Sequence changes in a minibinder against a cytochrome c5 family protein

The target was a cytochrome c5 family protein from Gammaproteobacteria.

Target sequence: MTKHRFMLPLILACSACSQAPHPGQAIWEDTCKVCHSTGLAGAPVIGNQAAWNKRLVRGKDSLYQHALEGWGDMPARGGNPALSDDEVRLAVDYMVSKVK

Starting binder sequence: PSLLEYVDAMYVLGKLPLKGMSAKIFLKLLLLFGKQFAREARTQGKSKEEIRMFKEMMKAGLKLHKTKSPKARRRVVREMERIHRKVERYARQ

All structures and effects on binding described here were predicted by computation, not measured.

The first mutant, Y6T/E40A/E50D, was computed to be favorable relative to the starting design and became the parent. Binder position 6, in helix 1, only grazed target T38 as either tyrosine or threonine, and positions 40 and 50 made no lasting contact. Elsewhere, binder Q36 gained a hydrogen bond to target T38, while binder F33 stopped packing against that residue. The benefit may have been indirect and could not be assigned to one change.

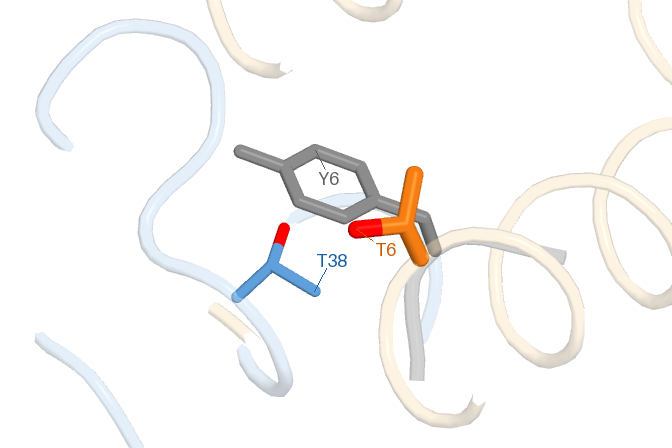
Y6T beside target T38, with the old side chain in gray, the new one in orange and the target in blue. Each close-up shows one of several predicted models, with close polar atoms joined by dashes; some don't hold up in repeat predictions, and the text doesn't count them.

E5D/D8E/F33Y was computed to be strongly unfavorable and had no reliable binding mode. In the parent, binder E5 brushed target S37 and T38, D8 formed a salt bridge with target K33, and F33, in helix 2, lay against target V34 and L40. A hydroxyl may have suited that nonpolar patch poorly, or the longer acid may have misaligned the salt bridge.

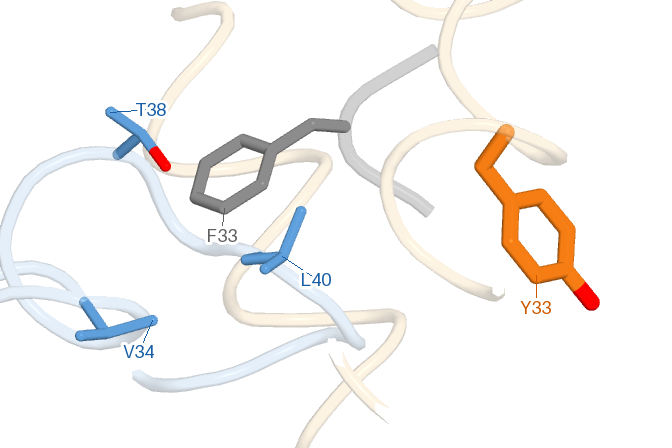
F33Y superimposed on the parent's pose, with target V34, T38 and L40.

For L13M/L16Q/G20Y, the computed effect was also highly unfavorable. Binder M13 still met target V34, Q16 exchanged packing on target T31 for a hydrogen bond to the target's D30 backbone, and loop residue Y20 spread over target N80, P81 and A82. Binder Q36 lost its recently gained hydrogen bond. New contacts were thus no guarantee of a better prediction.

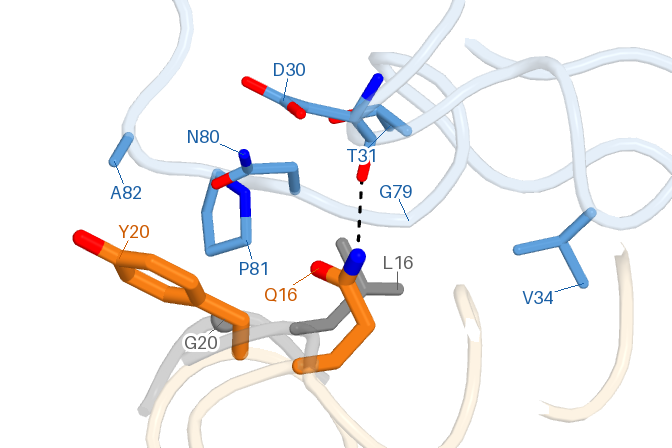
L16Q and G20Y with target D30, T31 and the loop from G79 to A82.

T6S/M21S/F33I was computed to be unfavorable. The serines gave up faint contacts with target T38 and G79, and binder I33 reached target L40 but no longer V34. Binder A9 and L29 also lost their packing on target V34 and L40, respectively, suggesting a general loosening of the hydrophobic interface.

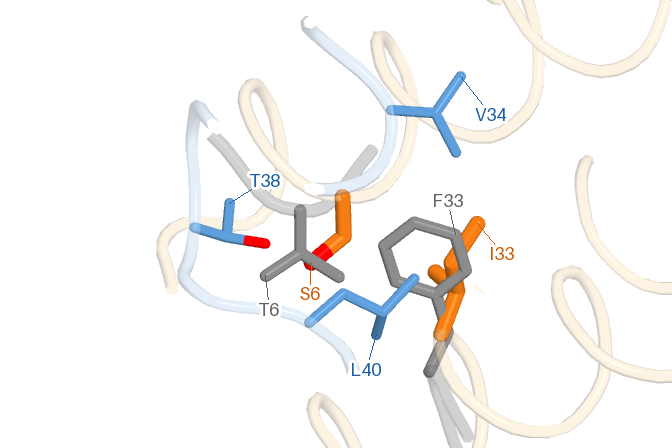
F33I and T6S with target V34, T38 and L40.

T6Y/F33M/V77I likewise gave an unfavorable prediction. The restored binder Y6 only skimmed target T38, and position 77 stayed off the interface. Binder M33 kept target L40 but lost V34, while binder Q36 lost its packing on target L40 and one hydrogen bond to T38. Flexible methionine may have supported this region less well than an aromatic ring.

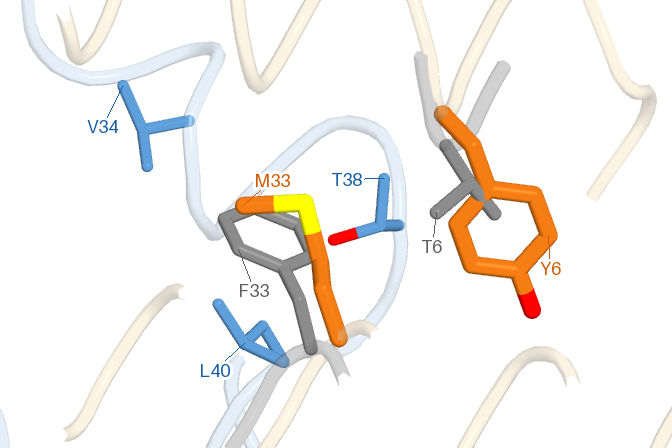
F33M and T6Y with target V34, T38 and L40.

M21Q/K28H/F33M was computed to be markedly unfavorable, and the binder could not be placed with confidence. In the parent, M21 lay at the edge of target G79, and K28, in helix 2, formed a salt bridge with target D73. Histidine, shorter and mostly uncharged, would replace that lysine poorly, possibly compounding the loss of the binder's F33 ring.

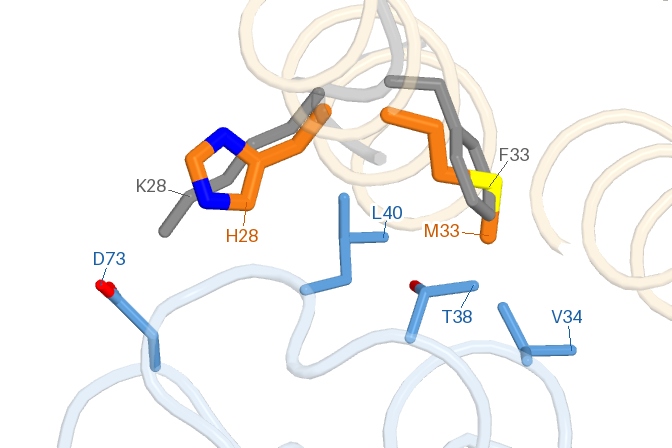
F33M and K28H superimposed on the parent's pose, with target V34, L40 and D73.

The prediction for D8W/L16S/G20Q was strongly unfavorable, with no well-defined complex. Tryptophan removed the charge that had paired with target K33, and serine removed most of the side chain that had covered target T31. Glutamine added bulk where binder G20 had skirted the target's G79 to P81 loop. Any of these could have contributed.

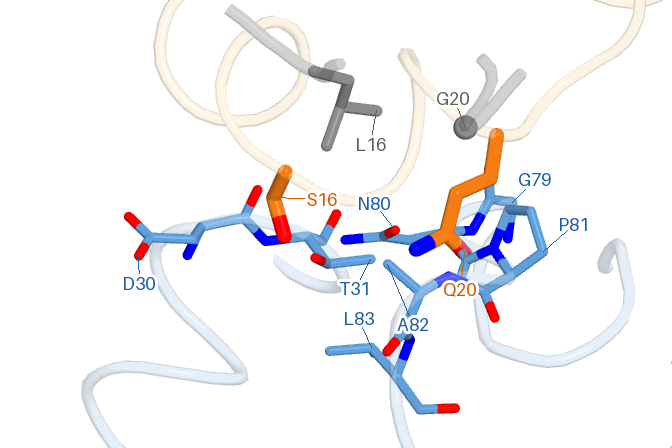
L16S and G20Q superimposed on the parent's pose, with target D30, T31 and G79 to L83.

L13F/K28R/L32Q was computed to be very unfavorable and left the binding mode unresolved. The parent's L13 and L32 had rested on target V34 and L40, respectively. Arginine preserved the charge facing target D73, so crowding at position 13 or polarity at position 32 seemed the likelier cause, although neither was tested alone.

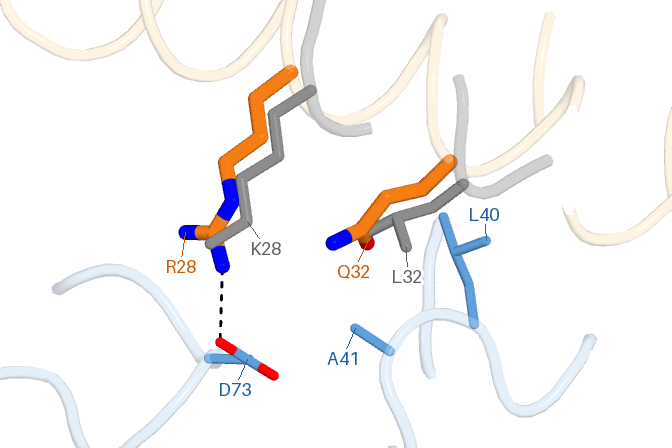
L32Q and K28R with target L40, A41 and D73.

D8E/A9V/F33P came out strongly unfavorable in the computation, without a dependable pose. Binder A9 had fitted against target V34, where valine may have been too bulky. Proline removed the ring spanning target V34 and L40 and probably disturbed helix 2, while glutamate lengthened the partner of target K33.

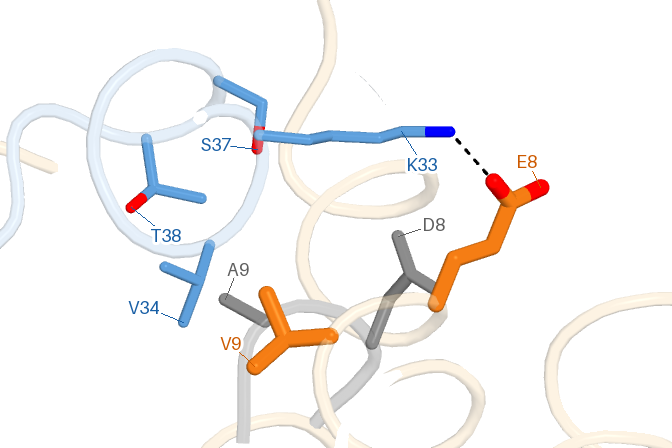
A9V and D8E with target K33, V34, S37 and T38.

D8Y/A9V/F33V was also computed to be highly unfavorable, and its placement was uncertain. It removed the acid facing target K33 and reshaped two binder contacts with target V34. Enlarging position 9 apparently did not compensate for shrinking position 33, even though both stayed nonpolar.

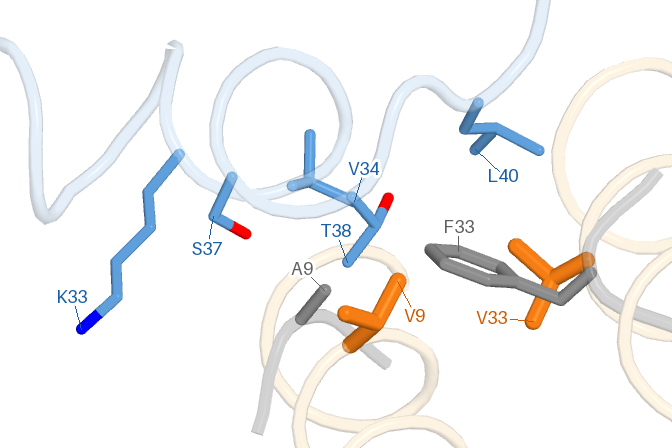
A9V and F33V with target K33, V34, T38 and L40.

For A9L/G20N/Q36H, the computed outcome was markedly unfavorable, and no convincing complex emerged. The parent's Q36 had hydrogen-bonded to target T38, including its backbone, and leaned on target L40, an arrangement histidine might not reproduce. Leucine may also have crowded target V34, and replacing G20 may have restricted the binder's loop.

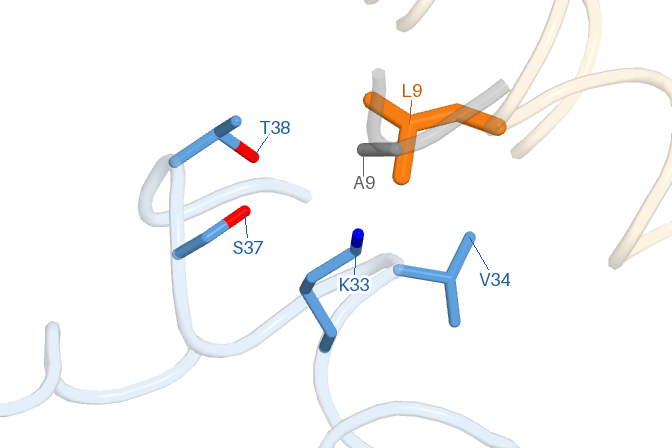
A9L with target K33, V34, S37 and T38.

L13I/L16I/M21F was computed to be strongly unfavorable, with no trustworthy pose. The parent's leucines had covered target V34 and T31, whereas M21 scarcely reached target G79. All three positions remained hydrophobic, which pointed to shape: beta-branched isoleucine suits a helix less well than leucine, and phenylalanine is bulkier than methionine.

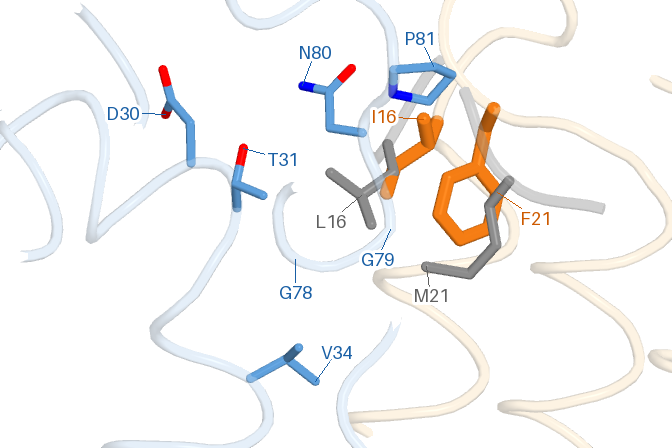
L16I and M21F with target D30, T31, V34 and G78 to P81.

K28R/F33M/M58F had an unfavorable computed effect. Binder R28 kept the salt bridge to target D73, M33 contacted both target V34 and L40, and position 58, in helix 3, stayed off the interface. The contacts did not explain the decline.

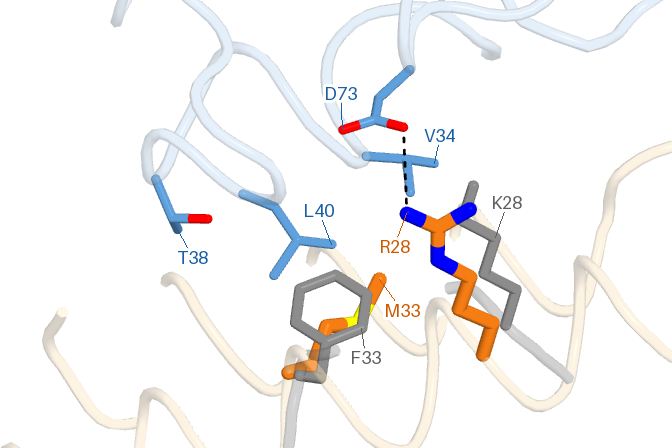
F33M and K28R with target V34, L40 and D73.

P70A/R73K/V87A was computed to be strongly favorable and became the new parent, retaining Y6T/E40A/E50D. All three new changes lay in helix 4, with no persistent target contact before or after. Elsewhere, binder K19 gained packing on target N80 and binder I25 on target P75. Binder Q36 lost its extra hydrogen bond to target T38, so that bond appeared dispensable. Alanine favors helices, and an adjustment of the fold may have brought the binder against the target's loop, but the individual contributions were not separated.

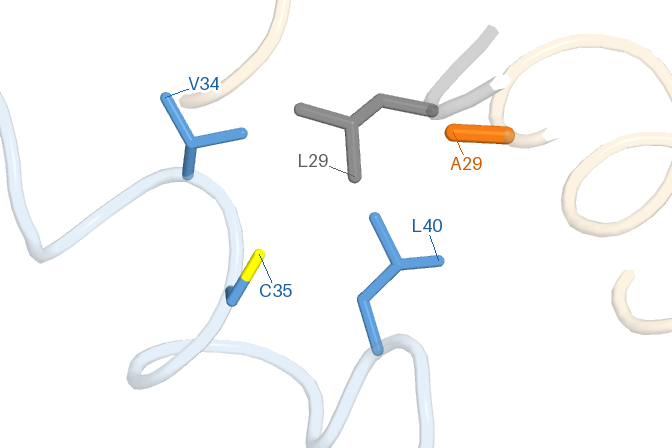
P70A and R73K, with no target residue near enough to be shown.

Against this parent, P1H/E5N/K19M was computed to be highly unfavorable. Binder H1 lost the contact proline had made with target T38, and N5, like E5, only brushed that residue. M19 traded lysine's packing on target N80 for glancing contacts with N80 to A82. Binder L32 also lost target L40, and binder F33 shifted from target V34 to T38, suggesting that peripheral changes had unsettled the central patch.

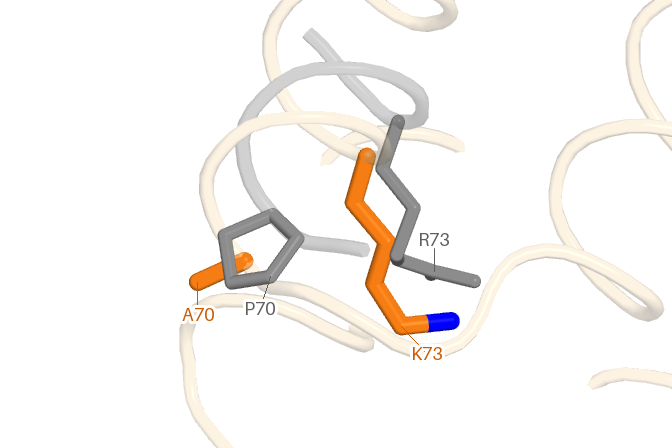
K19M with target D30 and N80.

V12L/G20I/F33I gave a strongly unfavorable prediction and no clear binding mode. Binder V12 had nestled against target D30 and V34, where leucine may not have fitted. The isoleucines replaced a flexible glycine near target P81 and the ring over target V34 and L40, either of which could also have mattered.

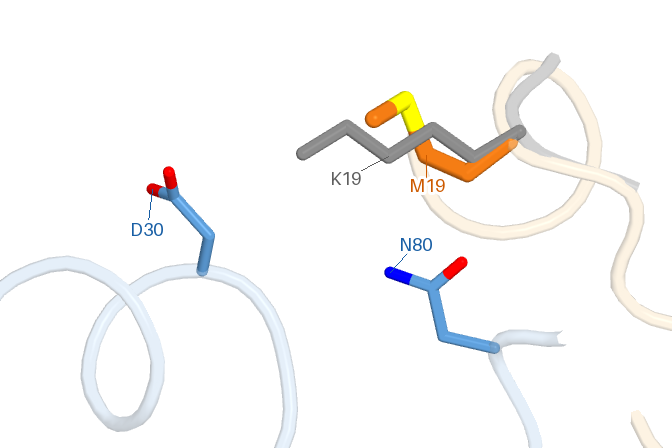
V12L with target E29, D30, T31, K33 and V34.

D8G/K28E/F33E was computed to be very unfavorable, and the binder had no reliable position on the target. Glycine removed the partner of target K33, binder E28 put a like charge opposite target D73, and binder E33 brought a charge to the nonpolar site at target V34 and L40. Both salt bridges and the central packing were probably compromised.

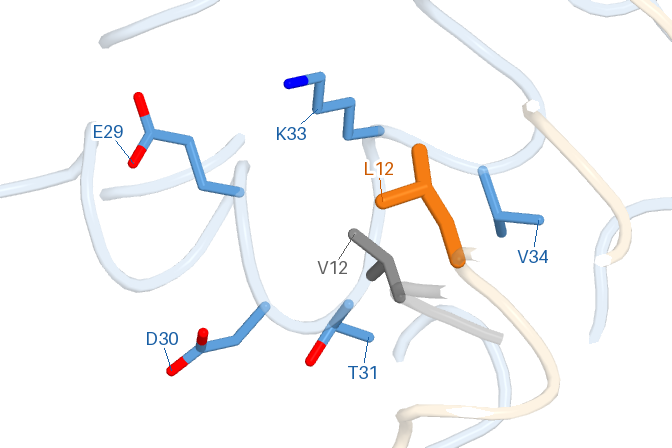
F33E and K28E superimposed on the parent's pose, with target V34, L40 and D73.

The best design overall carried Y6T/E40A/E50D/P70A/R73K/V87A. It was computed to be far more favorable than the starting design, and its interface was predicted with confidence.

Final binder sequence: PSLLETVDAMYVLGKLPLKGMSAKIFLKLLLLFGKQFARAARTQGKSKEDIRMFKEMMKAGLKLHKTKSAKAKRRVVREMERIHRKAERYARQ

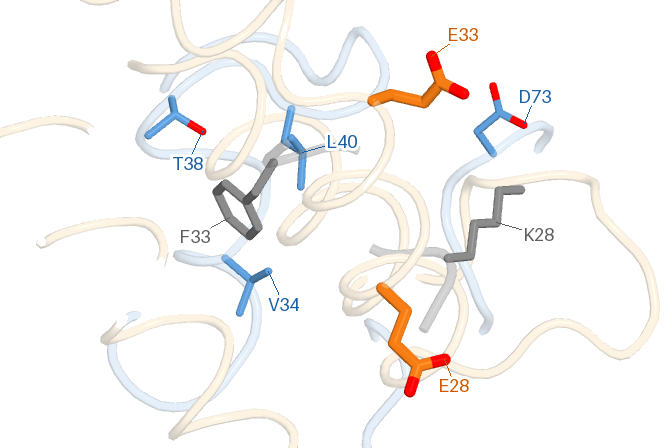
The whole final complex, with the target in pale blue, the binder in pale orange and the side chains that differ from the start as orange spheres.

Taken together, the predictions favored a binder that covered target V34 and L40 with closely fitting nonpolar side chains. On the binder, this meant a small A9 with V12 and L13 against target V34, L29 and L32 against target L40, and an aromatic F33 spanning both. Around this patch, they favored an acid at binder position 8 for target K33, a base at 28 for target D73, and glutamine at 36 for the backbone of target T38. The rim was formed by binder P1 on target T38, L16 on target T31 and N80, and K19, M21 and I25 on target N80, G79 and P75, respectively.

The predictions disfavored mutants that replaced binder F33, enlarged A9 or G20, reshaped the aliphatic contacts or made them polar, or removed either salt bridge. Because changes always came in groups, these preferences remained inferences. Both predicted gains came from leaving the main contact residues intact and changing positions with little or no target contact.

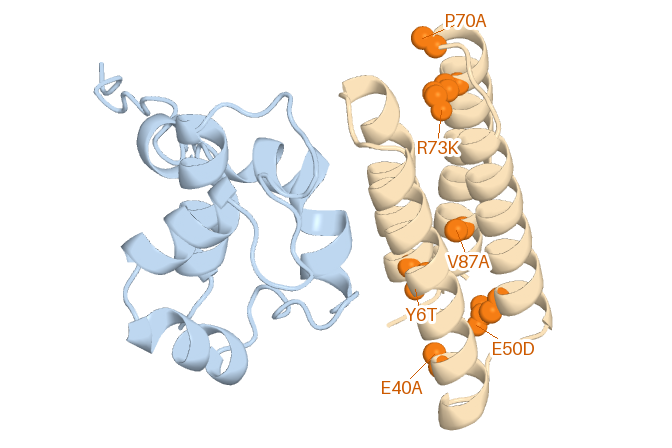